Nanobody replacements against a bacterial mRNA interferase

The target is a bacterial mRNA interferase: MTPSVPRRRDVWMVNFNPGRGSEQRGLRPVLVIQNDVGNQYAATIIVAAITSTIRIYPVTVPLKQGQGGLKKPSMVNLAQILTVDKSRLRRRVGVLPPELINRVDAAIRISLDVGI

The starting nanobody, numbered sequentially like the target rather than by an antibody scheme: EVQLVESGGGVVQPGGSLRLSCAASGFTISENNMSWVRQAPGKGPEWVSSIQADNGLALYADSVKGRFTISRDNSKNTLYLQMNSLRPEDTALYYCARDDDYYFDDEYYYSSQGTLVTVSS

Predicted complex (target, then binder):
């Protein structure tokens, strides 16, 4: 069996707006930031939003075209941390480049005001 | 109703220039991130350029950087792509698209015809 369990550093497409009426495309990318014990056993995952709008703040991490499997320049926004039911996960599109892990961790600490 | 109509494509020689236009209706282009995407024969869609709603930041794929310029005219609700120093590999069907903070899925974002650019001698 090929497990589809989300892992920390995964980039997933998540459906936030299941279709009704004037449906926009409801799939949006997120970065999984929850630890992998939680990812395996909890019904929900903790994620940071990914957006195509690039803003340089201490709580953001820019991604170049292709990073995380994303086809255009993007940004992880650690000011937008969300809890998502696993049933809303649609597909994994990539993994965060290893060189960005420390920047993401630092942005989380800043966003949540958590020391070392 | 959201509509995007591309125009300005044509046949040009290598080294030539074209300006593509994308007339928008049903929404305000200056309030949305906007992109140009192209699809060459036999290939998947390729992101070309974007312009951000709030700060007007322009972004370019490496393959076009320095040769293409994205812009918008808010009074005409129109997006532009100025293409200079055209090469045969720029031959493609060009689409504009509204970014809803979501990367394009081929089947959903192209409700328009696009405009064809052919670069050949």
């Amino acid at each position: 069996m090929t497990p589809s369990v989300p892992r920390r550093r995964d980039v997933w497409m998540v459906n936030f707006n299941p279709g009704r009426g004037s449906e926009q495309r409801g799939l949006r990318p997120v970065l999984v930031i929850q630890n992998d014990v939680g990812n395996q056993y909890a019904a929900t995952i903790i994620v940071a939003a990914i957006t195509s709008t690039i803003r340089i703040y201490p709580v953001t991490v820019p991604l170049k075209q292709g990073q995380g499997g994303l086809k255009k320049p993007s940004m992880v926004n650690l000011a937008q941390i969300l809890t998502v039911d696993k049933s809303r996960l649609r597909r994994r599109v990539g993994v965060l480049p290893p060189e960005l892990i420390n920047r993401v961790d630092a942005a989380i600490r800043i966003s949540l005001d958590v020391g070392i | 109703e959201v509509q995007l109509v591309e125009s300005g494509g044509g046949v040009v020689q290598p080294g030539g220039s074209l300006r593509l236009s994308c007339a928008a209706s049903g929404f305000t282009i200056s309030e949305n991130n906007m992109s140009w995407v192209r699809q060459a024969p036999g290939k998947g869609p390729e992101w070309v350029s974007s312009i951000q709603a709030d700060n007007g930041l322009a972004l370019y794929a490496d393959s076009v950087k320095g040769r293409f310029t994205i812009s918008r005219d808010n009074s005409k609700n129109t997006l532009y792509l100025q293409m200079n120093s055209l090469r045969p590999e720029d031959t493609a069907l060009y689409y504009c698209a509204r970014d809803d903070d979501y990367y394009f899925d081929d089947e959903y974002y192209y409700s328009s015809q696009g405009t064809l650019v052919t670069v050949s001698s």

All structures and binding changes here are computed predictions, not measurements.

Design 1. Does the N55D variant bind more tightly than the template, the best design so far and for now the starting nanobody? Prediction: No, about as tightly. In the binder's CDR2 loop, N55 only grazes target I54, whereas aspartate forms a salt bridge with target R55. Binder D54 already pairs with that arginine, so a second acid may have little to add. The template keeps N55.

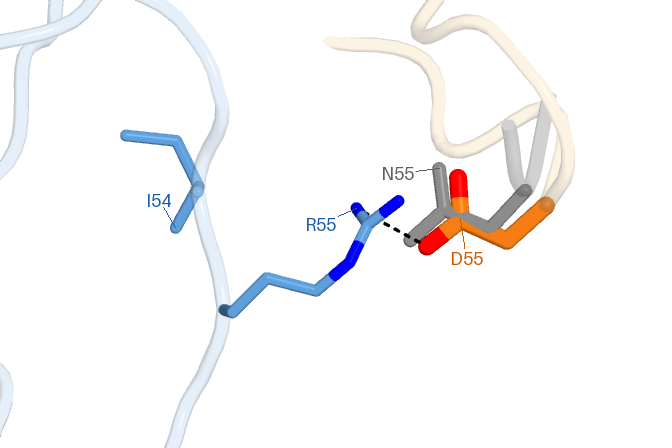
N55D beside target I54 and R55, with the old side chain gray, the new one orange and target residues blue. Dashes in these pictures mark polar contacts in a single prediction; some don't hold up in repeat predictions, and the text doesn't count them.

Design 2. What is the effect of D101L with Y109E on binding? Prediction: Neutral. Both positions lie in the binder's CDR3 loop. D101 brushes target R28, while leucine finds no stable partner, and neither tyrosine nor glutamate at 109 holds a contact. Little is lost or gained, and the template stands.

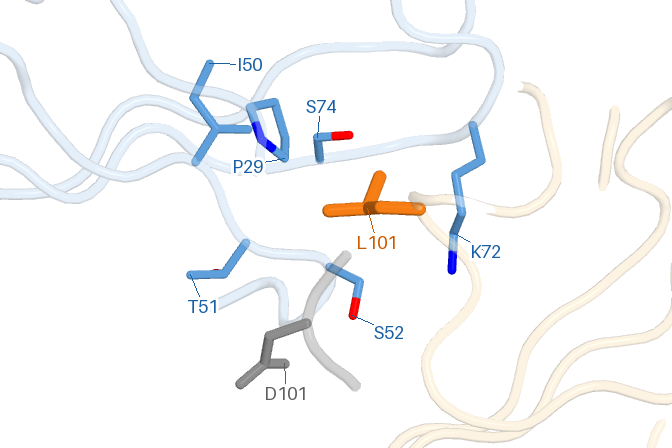
D101L, with the old binder laid onto the new pose, near target P29, I50, T51, S52, K72 and S74.

Design 3. Should the Y102S variant be considered a downgrade from the template? Prediction: No, essentially a lateral move. In CDR3, Y102 skims target M13, L27, R28, P29 and K72, and serine skims only L27 and R28. Binder D101 gains a hydrogen bond to the backbone of target S52, and binder F104 settles against target K72, perhaps offsetting the missing ring. The replacement is not kept.

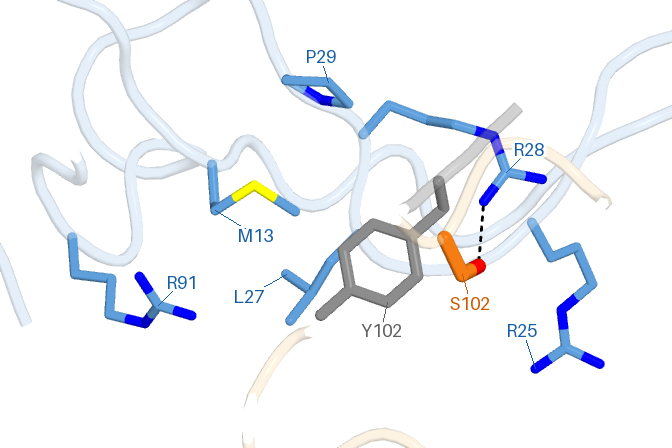
Y102S with target M13, R25, L27, R28, P29 and R91.

Design 4. With L59M and D101H, is binding tightened or loosened? Prediction: Seemingly neither. Just past CDR2, methionine keeps the leucine's contact with target P73 and also reaches target I54. Histidine at 101 approaches target Q24, L27, P29 and I50 as well as R28, but only glancingly. The wider reach brings no clear benefit, and neither replacement is adopted.

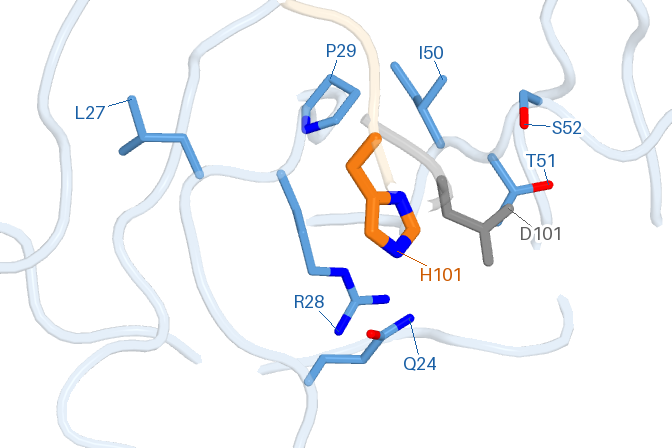
D101H among target Q24, L27, R28, P29, I50, T51 and S52.

Design 5. Does the Y103K variant bind more tightly than the template does? Prediction: No, about as tightly. Y103 in CDR3 rests on target K72, while the lysine lies against target R28 in a shifted pose. Binder D101 picks up hydrogen bonds to target S52 and T53, so one arrangement seems to be traded for a comparable one. The template is unchanged.

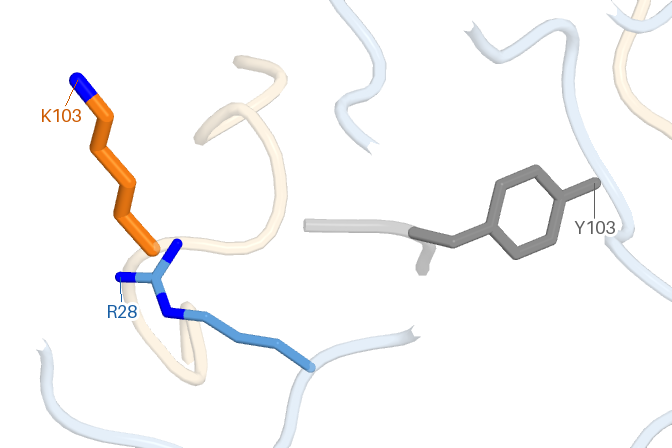
Y103K and target R28, with the old binder laid onto the new pose.

Design 6. What is the effect of D54A with L59I on binding? Prediction: Strongly negative. In the template, binder D54 forms a salt bridge with target R55, and binder L59 leans on target P73. The variant cannot be placed reliably on the target, so its contacts are unknown. Losing the charge pair is a plausible cause, but the branching of isoleucine may also matter. Both replacements are dropped.

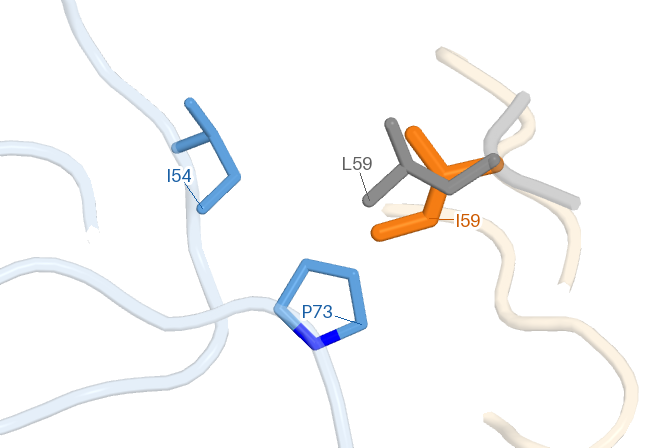
L59I with target I54 and P73.

Design 7. Is the variant with Y103L and Y109K a downgrade from the template? Prediction: No, roughly a sideways step. Leucine gives up the tyrosine's contact with target K72 and finds no other, while binder position 109 has no lasting partner before or after. Neither tyrosine appears to contribute much in this template, which stays as it is.

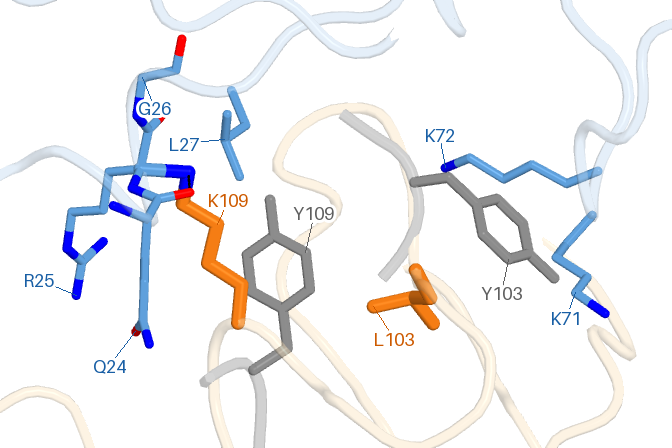
Y103L and Y109K with target Q24, R25, G26, L27, K71 and K72.

Design 8. With D99S and Y102W, is binding tightened or loosened? Prediction: Tightened, by the look of it. At the start of CDR3, position 99 exchanges a salt bridge with target K72 for a backbone hydrogen bond to it. Where Y102 makes only light contacts, tryptophan lies against target K71 and K72, and its backbone also bonds to K72. Binder D100 gains a hydrogen bond to target S52. A broad indole ring plausibly suits the lysines' long hydrocarbon stems, though this design cannot separate the two replacements. Both enter the template.

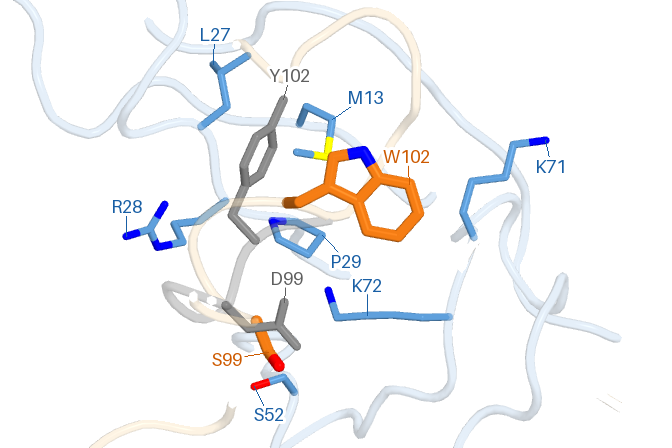
Y102W and D99S with target M13, L27, R28, P29, S52, K71 and K72.

Design 9. Does the Q52Y variant bind more tightly than the template does? Prediction: No, far less tightly. Q52 in CDR2 fits against target T53 and I54 and hydrogen-bonds to the I54 backbone. With tyrosine, no dependable pose emerges. A bulky, rigid ring probably cannot reproduce the fit of the slender amide along this target loop. The template retains Q52.

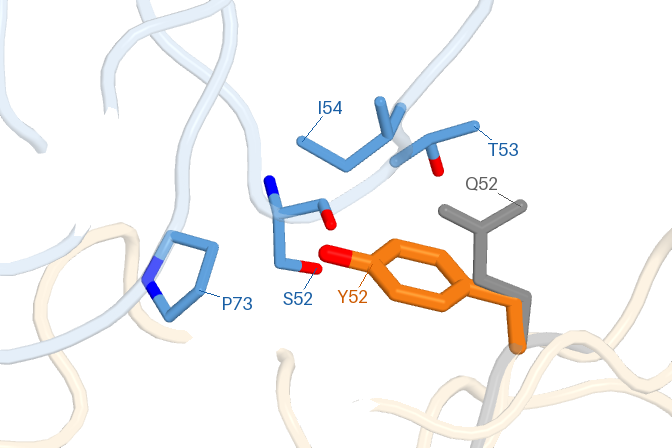
Q52Y, with the variant laid onto the earlier design's pose, near target S52, T53, I54 and P73.

Design 10. What is the effect of D100N on binding? Prediction: Negative. D100 in CDR3 hydrogen-bonds to both the side chain and backbone of target S52, and its own backbone bonds to target R28. Asparagine merely grazes S52. The pose moves, and binder N33 loses its bond to that serine too, although binder D62 gains a backbone bond to target Q65. The carboxylate, a stronger acceptor than an amide, seems to anchor this network, and D100 stays.

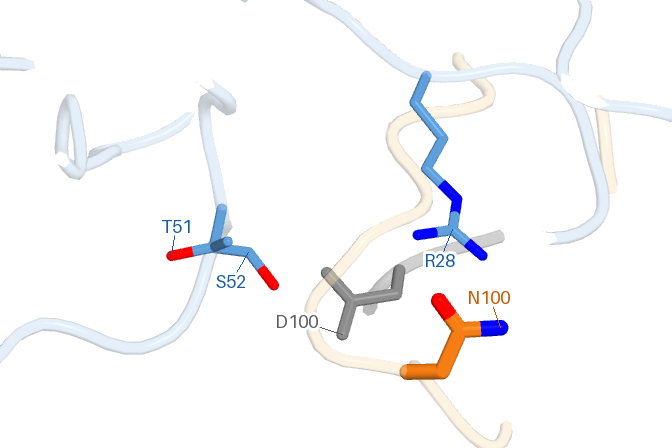
D100N with target R28, T51 and S52.

Design 11. Should the Y103W variant be considered a downgrade from the template? Prediction: No, an upgrade. In the current template, Y103 nestles among target M13, P29, T51, S52 and K72, with hydrogen bonds to the backbones of target S52 and K71. Tryptophan loses those bonds but keeps the packing and extends it to target L70, while binder F104 comes to rest on target M13. Filling this partly hydrophobic patch appears to outweigh the lost bonds. Y103W is carried forward.

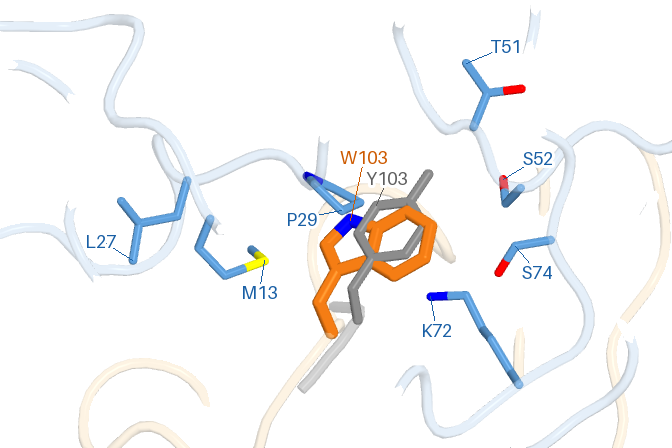
Y103W among target M13, L27, P29, T51, S52, K72 and S74.

Design 12. With D101N, is binding tightened or loosened? Prediction: Greatly loosened, it seems. Binder D101 now forms a salt bridge with target R28, which neutral asparagine cannot make, and the variant has no trustworthy pose. Yet designs 2 and 4 remove the same acid without penalty. Its importance apparently depends on the surrounding loop, and the bridge may not be the whole explanation. The template keeps D101.

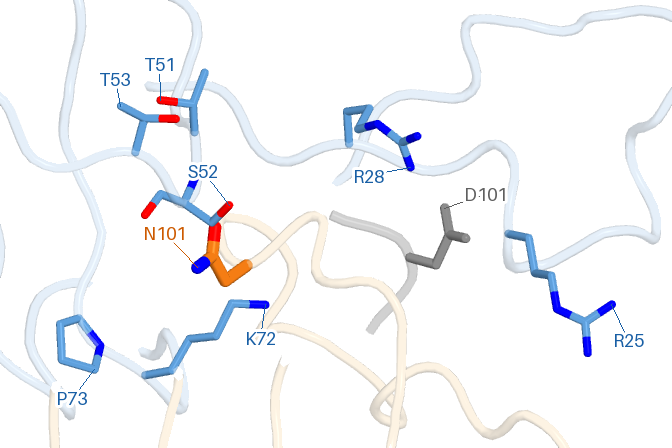
D101N, with the variant laid onto the earlier design's pose, near target R25, R28, S52, T53 and K72.

Design 13. Does the W103G variant bind more tightly than the template does? Prediction: No, much less tightly. Glycine surrenders all the tryptophan's packing around target M13, P29 and L70, leaving a faint touch on target L27. The pose shifts, binder D101 loses its bridge to target R28, and binder W102 loses its packing on target K71 and its bond to K72. The large ring probably steadies the remodelled loop, although the starting loop tolerates lysine or leucine here. W103 remains.

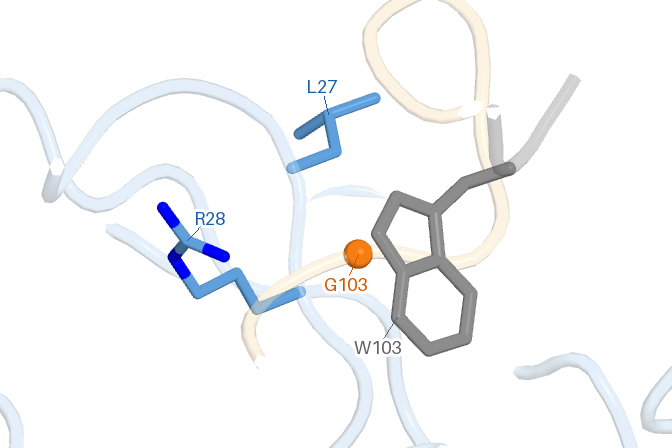
W103G with target L27 and R28, the old binder laid onto the new pose.

Design 14. What is the effect of F104T on binding? Prediction: Positive. F104 in CDR3 lies against target M13, R91 and V93. Threonine keeps the V93 contact and hydrogen-bonds to R91. Binder W103 gains packing on target I50 and a backbone-to-backbone bond with target K71, and binder D106 closes onto target R91. The smaller, polar residue may let the loop seat better, even though binder D100 loses its bond to the target S52 backbone and binder D101 its bridge to target R28. F104T joins the template.

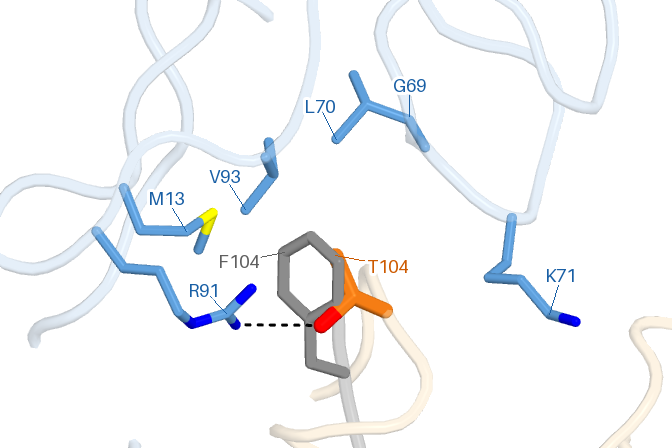
F104T with target M13, G69, L70, K71, R91 and V93.

Design 15. Is the variant with L59E and W102Y a downgrade from the template? Prediction: Yes, a large one. Glutamate still touches target P73, but puts a charge against that nonpolar ring. Tyrosine preserves the packing and backbone bond with target K72 while losing the tryptophan's contact with target K71. Either change could be responsible, and neither is kept.

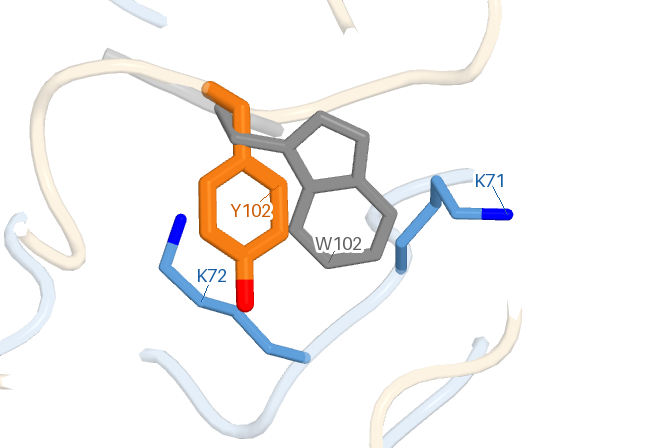
W102Y beside target K71 and K72.

Design 16. With S35D and D106E, is binding tightened or loosened? Prediction: Seemingly neither. Just after CDR1, S35 hardly reaches target K72, whereas aspartate forms a salt bridge with it. In CDR3, the longer glutamate still lies against target R91 but lacks the salt bridge that D106 makes. The gain and loss may cancel, or both may be minor. The template stands.

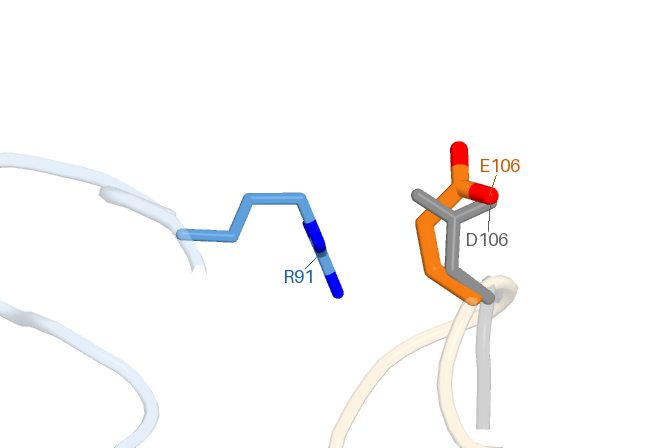
D106E beside target R91.

Design 17. Does the variant with W102Y alone bind more tightly than the template does? Prediction: No, far less tightly. Tyrosine rests on target K72, without the tryptophan's backbone bond to it or its packing on target K71. Binder P45 and W103 also lose their backbone bonds to K71, and binder D106 its packing on target R91. The larger ring seems to organize these contacts, and its removal could account for design 15 without any harm from L59E. W102 is retained.

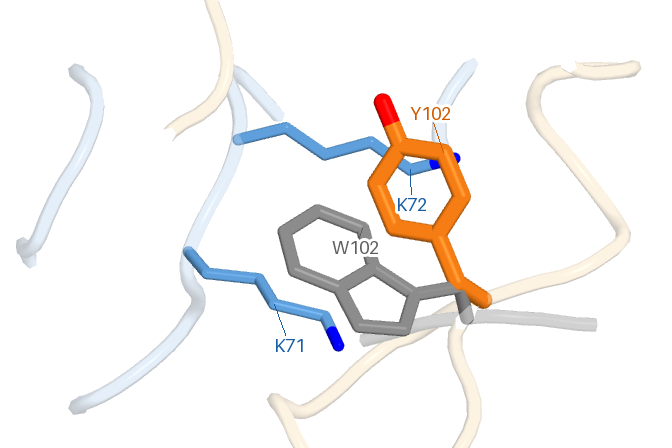
W102Y with target K71 and K72.

Design 18. What is the effect of Q52M with D105Y on binding? Prediction: Strongly negative. Methionine lacks the amide with which binder Q52 bonds to the backbone of target I54. Tyrosine removes the charge of D105 in CDR3, which lies along target K71 and forms a salt bridge with it. The variant's placement is too uncertain to read, so the loss cannot be assigned to either replacement. Both are set aside.

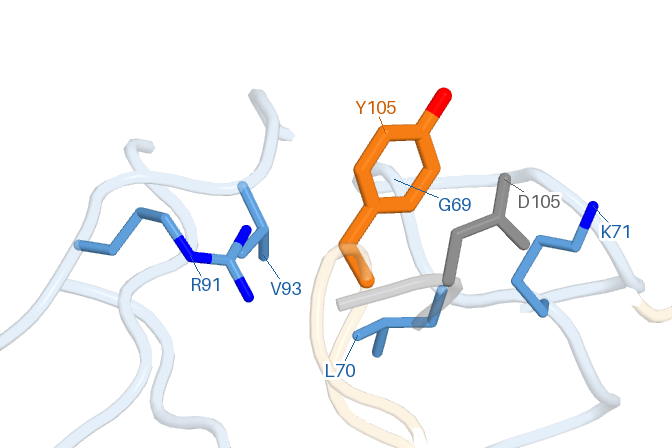
D105Y, with the variant laid onto the earlier design's pose, near target G69, L70, K71, R91 and V93.

Design 19. Should the E107Y variant be considered a downgrade from the template? Prediction: Yes, a severe one. E107 in CDR3 touches target M13 and forms a salt bridge with target R91, while tyrosine lies against target Q24 instead. Binder W102 loses its packing on target K71 and K72, and binder P45 its bond to K71. The glutamate probably helps tether the loop in position. The template keeps E107.

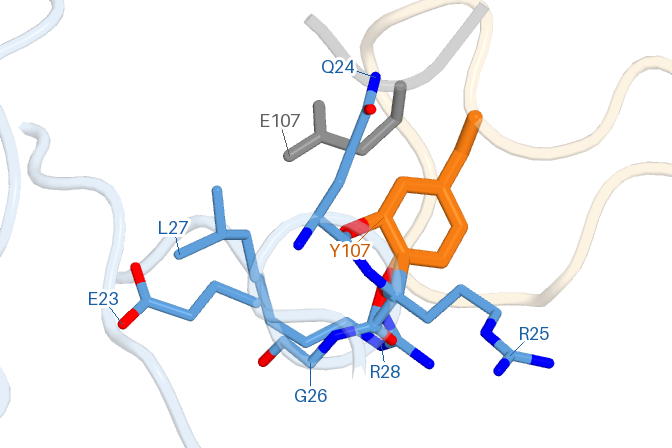
E107Y, with the old binder laid onto the new pose, near target E23 through R28.

The best design overall is design 14, which carries D99S, Y102W, Y103W and F104T. Its modelled interface is confident, and it is predicted to bind far better than the starting nanobody.

Its sequence: EVQLVESGGGVVQPGGSLRLSCAASGFTISENNMSWVRQAPGKGPEWVSSIQADNGLALYADSVKGRFTISRDNSKNTLYLQMNSLRPEDTALYYCARSDDWWTDDEYYYSSQGTLVTVSS

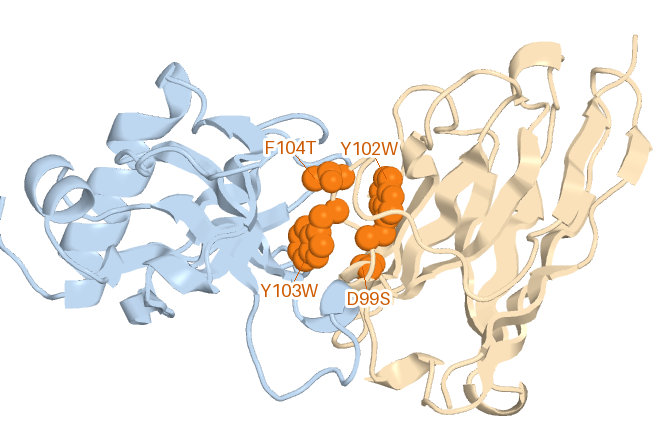
The whole final complex, with the target pale blue, the binder pale orange and the side chains that differ from the start as orange spheres.

Against this target, the predictions favor a CDR3 with two large aromatic rings flanked by small polar and acidic residues. Binder W102 covers target K71 and K72, and binder W103 fills the patch around target M13, P29 and I50 to S52. Threonine is preferred to phenylalanine at binder position 104, beside target R91 and V93. Serine at 99 is compatible with this loop but is never tested alone.

Around that core, the favored binder keeps acids facing donors and positive charges: D100 at target S52, D105 at target K71, D106 and E107 at target R91, and D54 at target R55. Binder N33 and Q52 supply hydrogen bonds to the target's S52 to I54 loop, while binder W47 and L59 give target P73 a nonpolar surface. Of these, only Q52, D100 and E107 are tested by single replacements.

The predictions argue against shrinking either CDR3 tryptophan, putting tyrosine at binder position 52 or 107, or turning D100 or D101 into an amide in the remodelled loop. Extra salt bridges from binder positions 55 and 35 bring no predicted gain in the designs tried. Tolerance also depends on the template: binder positions 101 to 103 accept several replacements at the start, yet become sensitive once the loop packs closely against the target.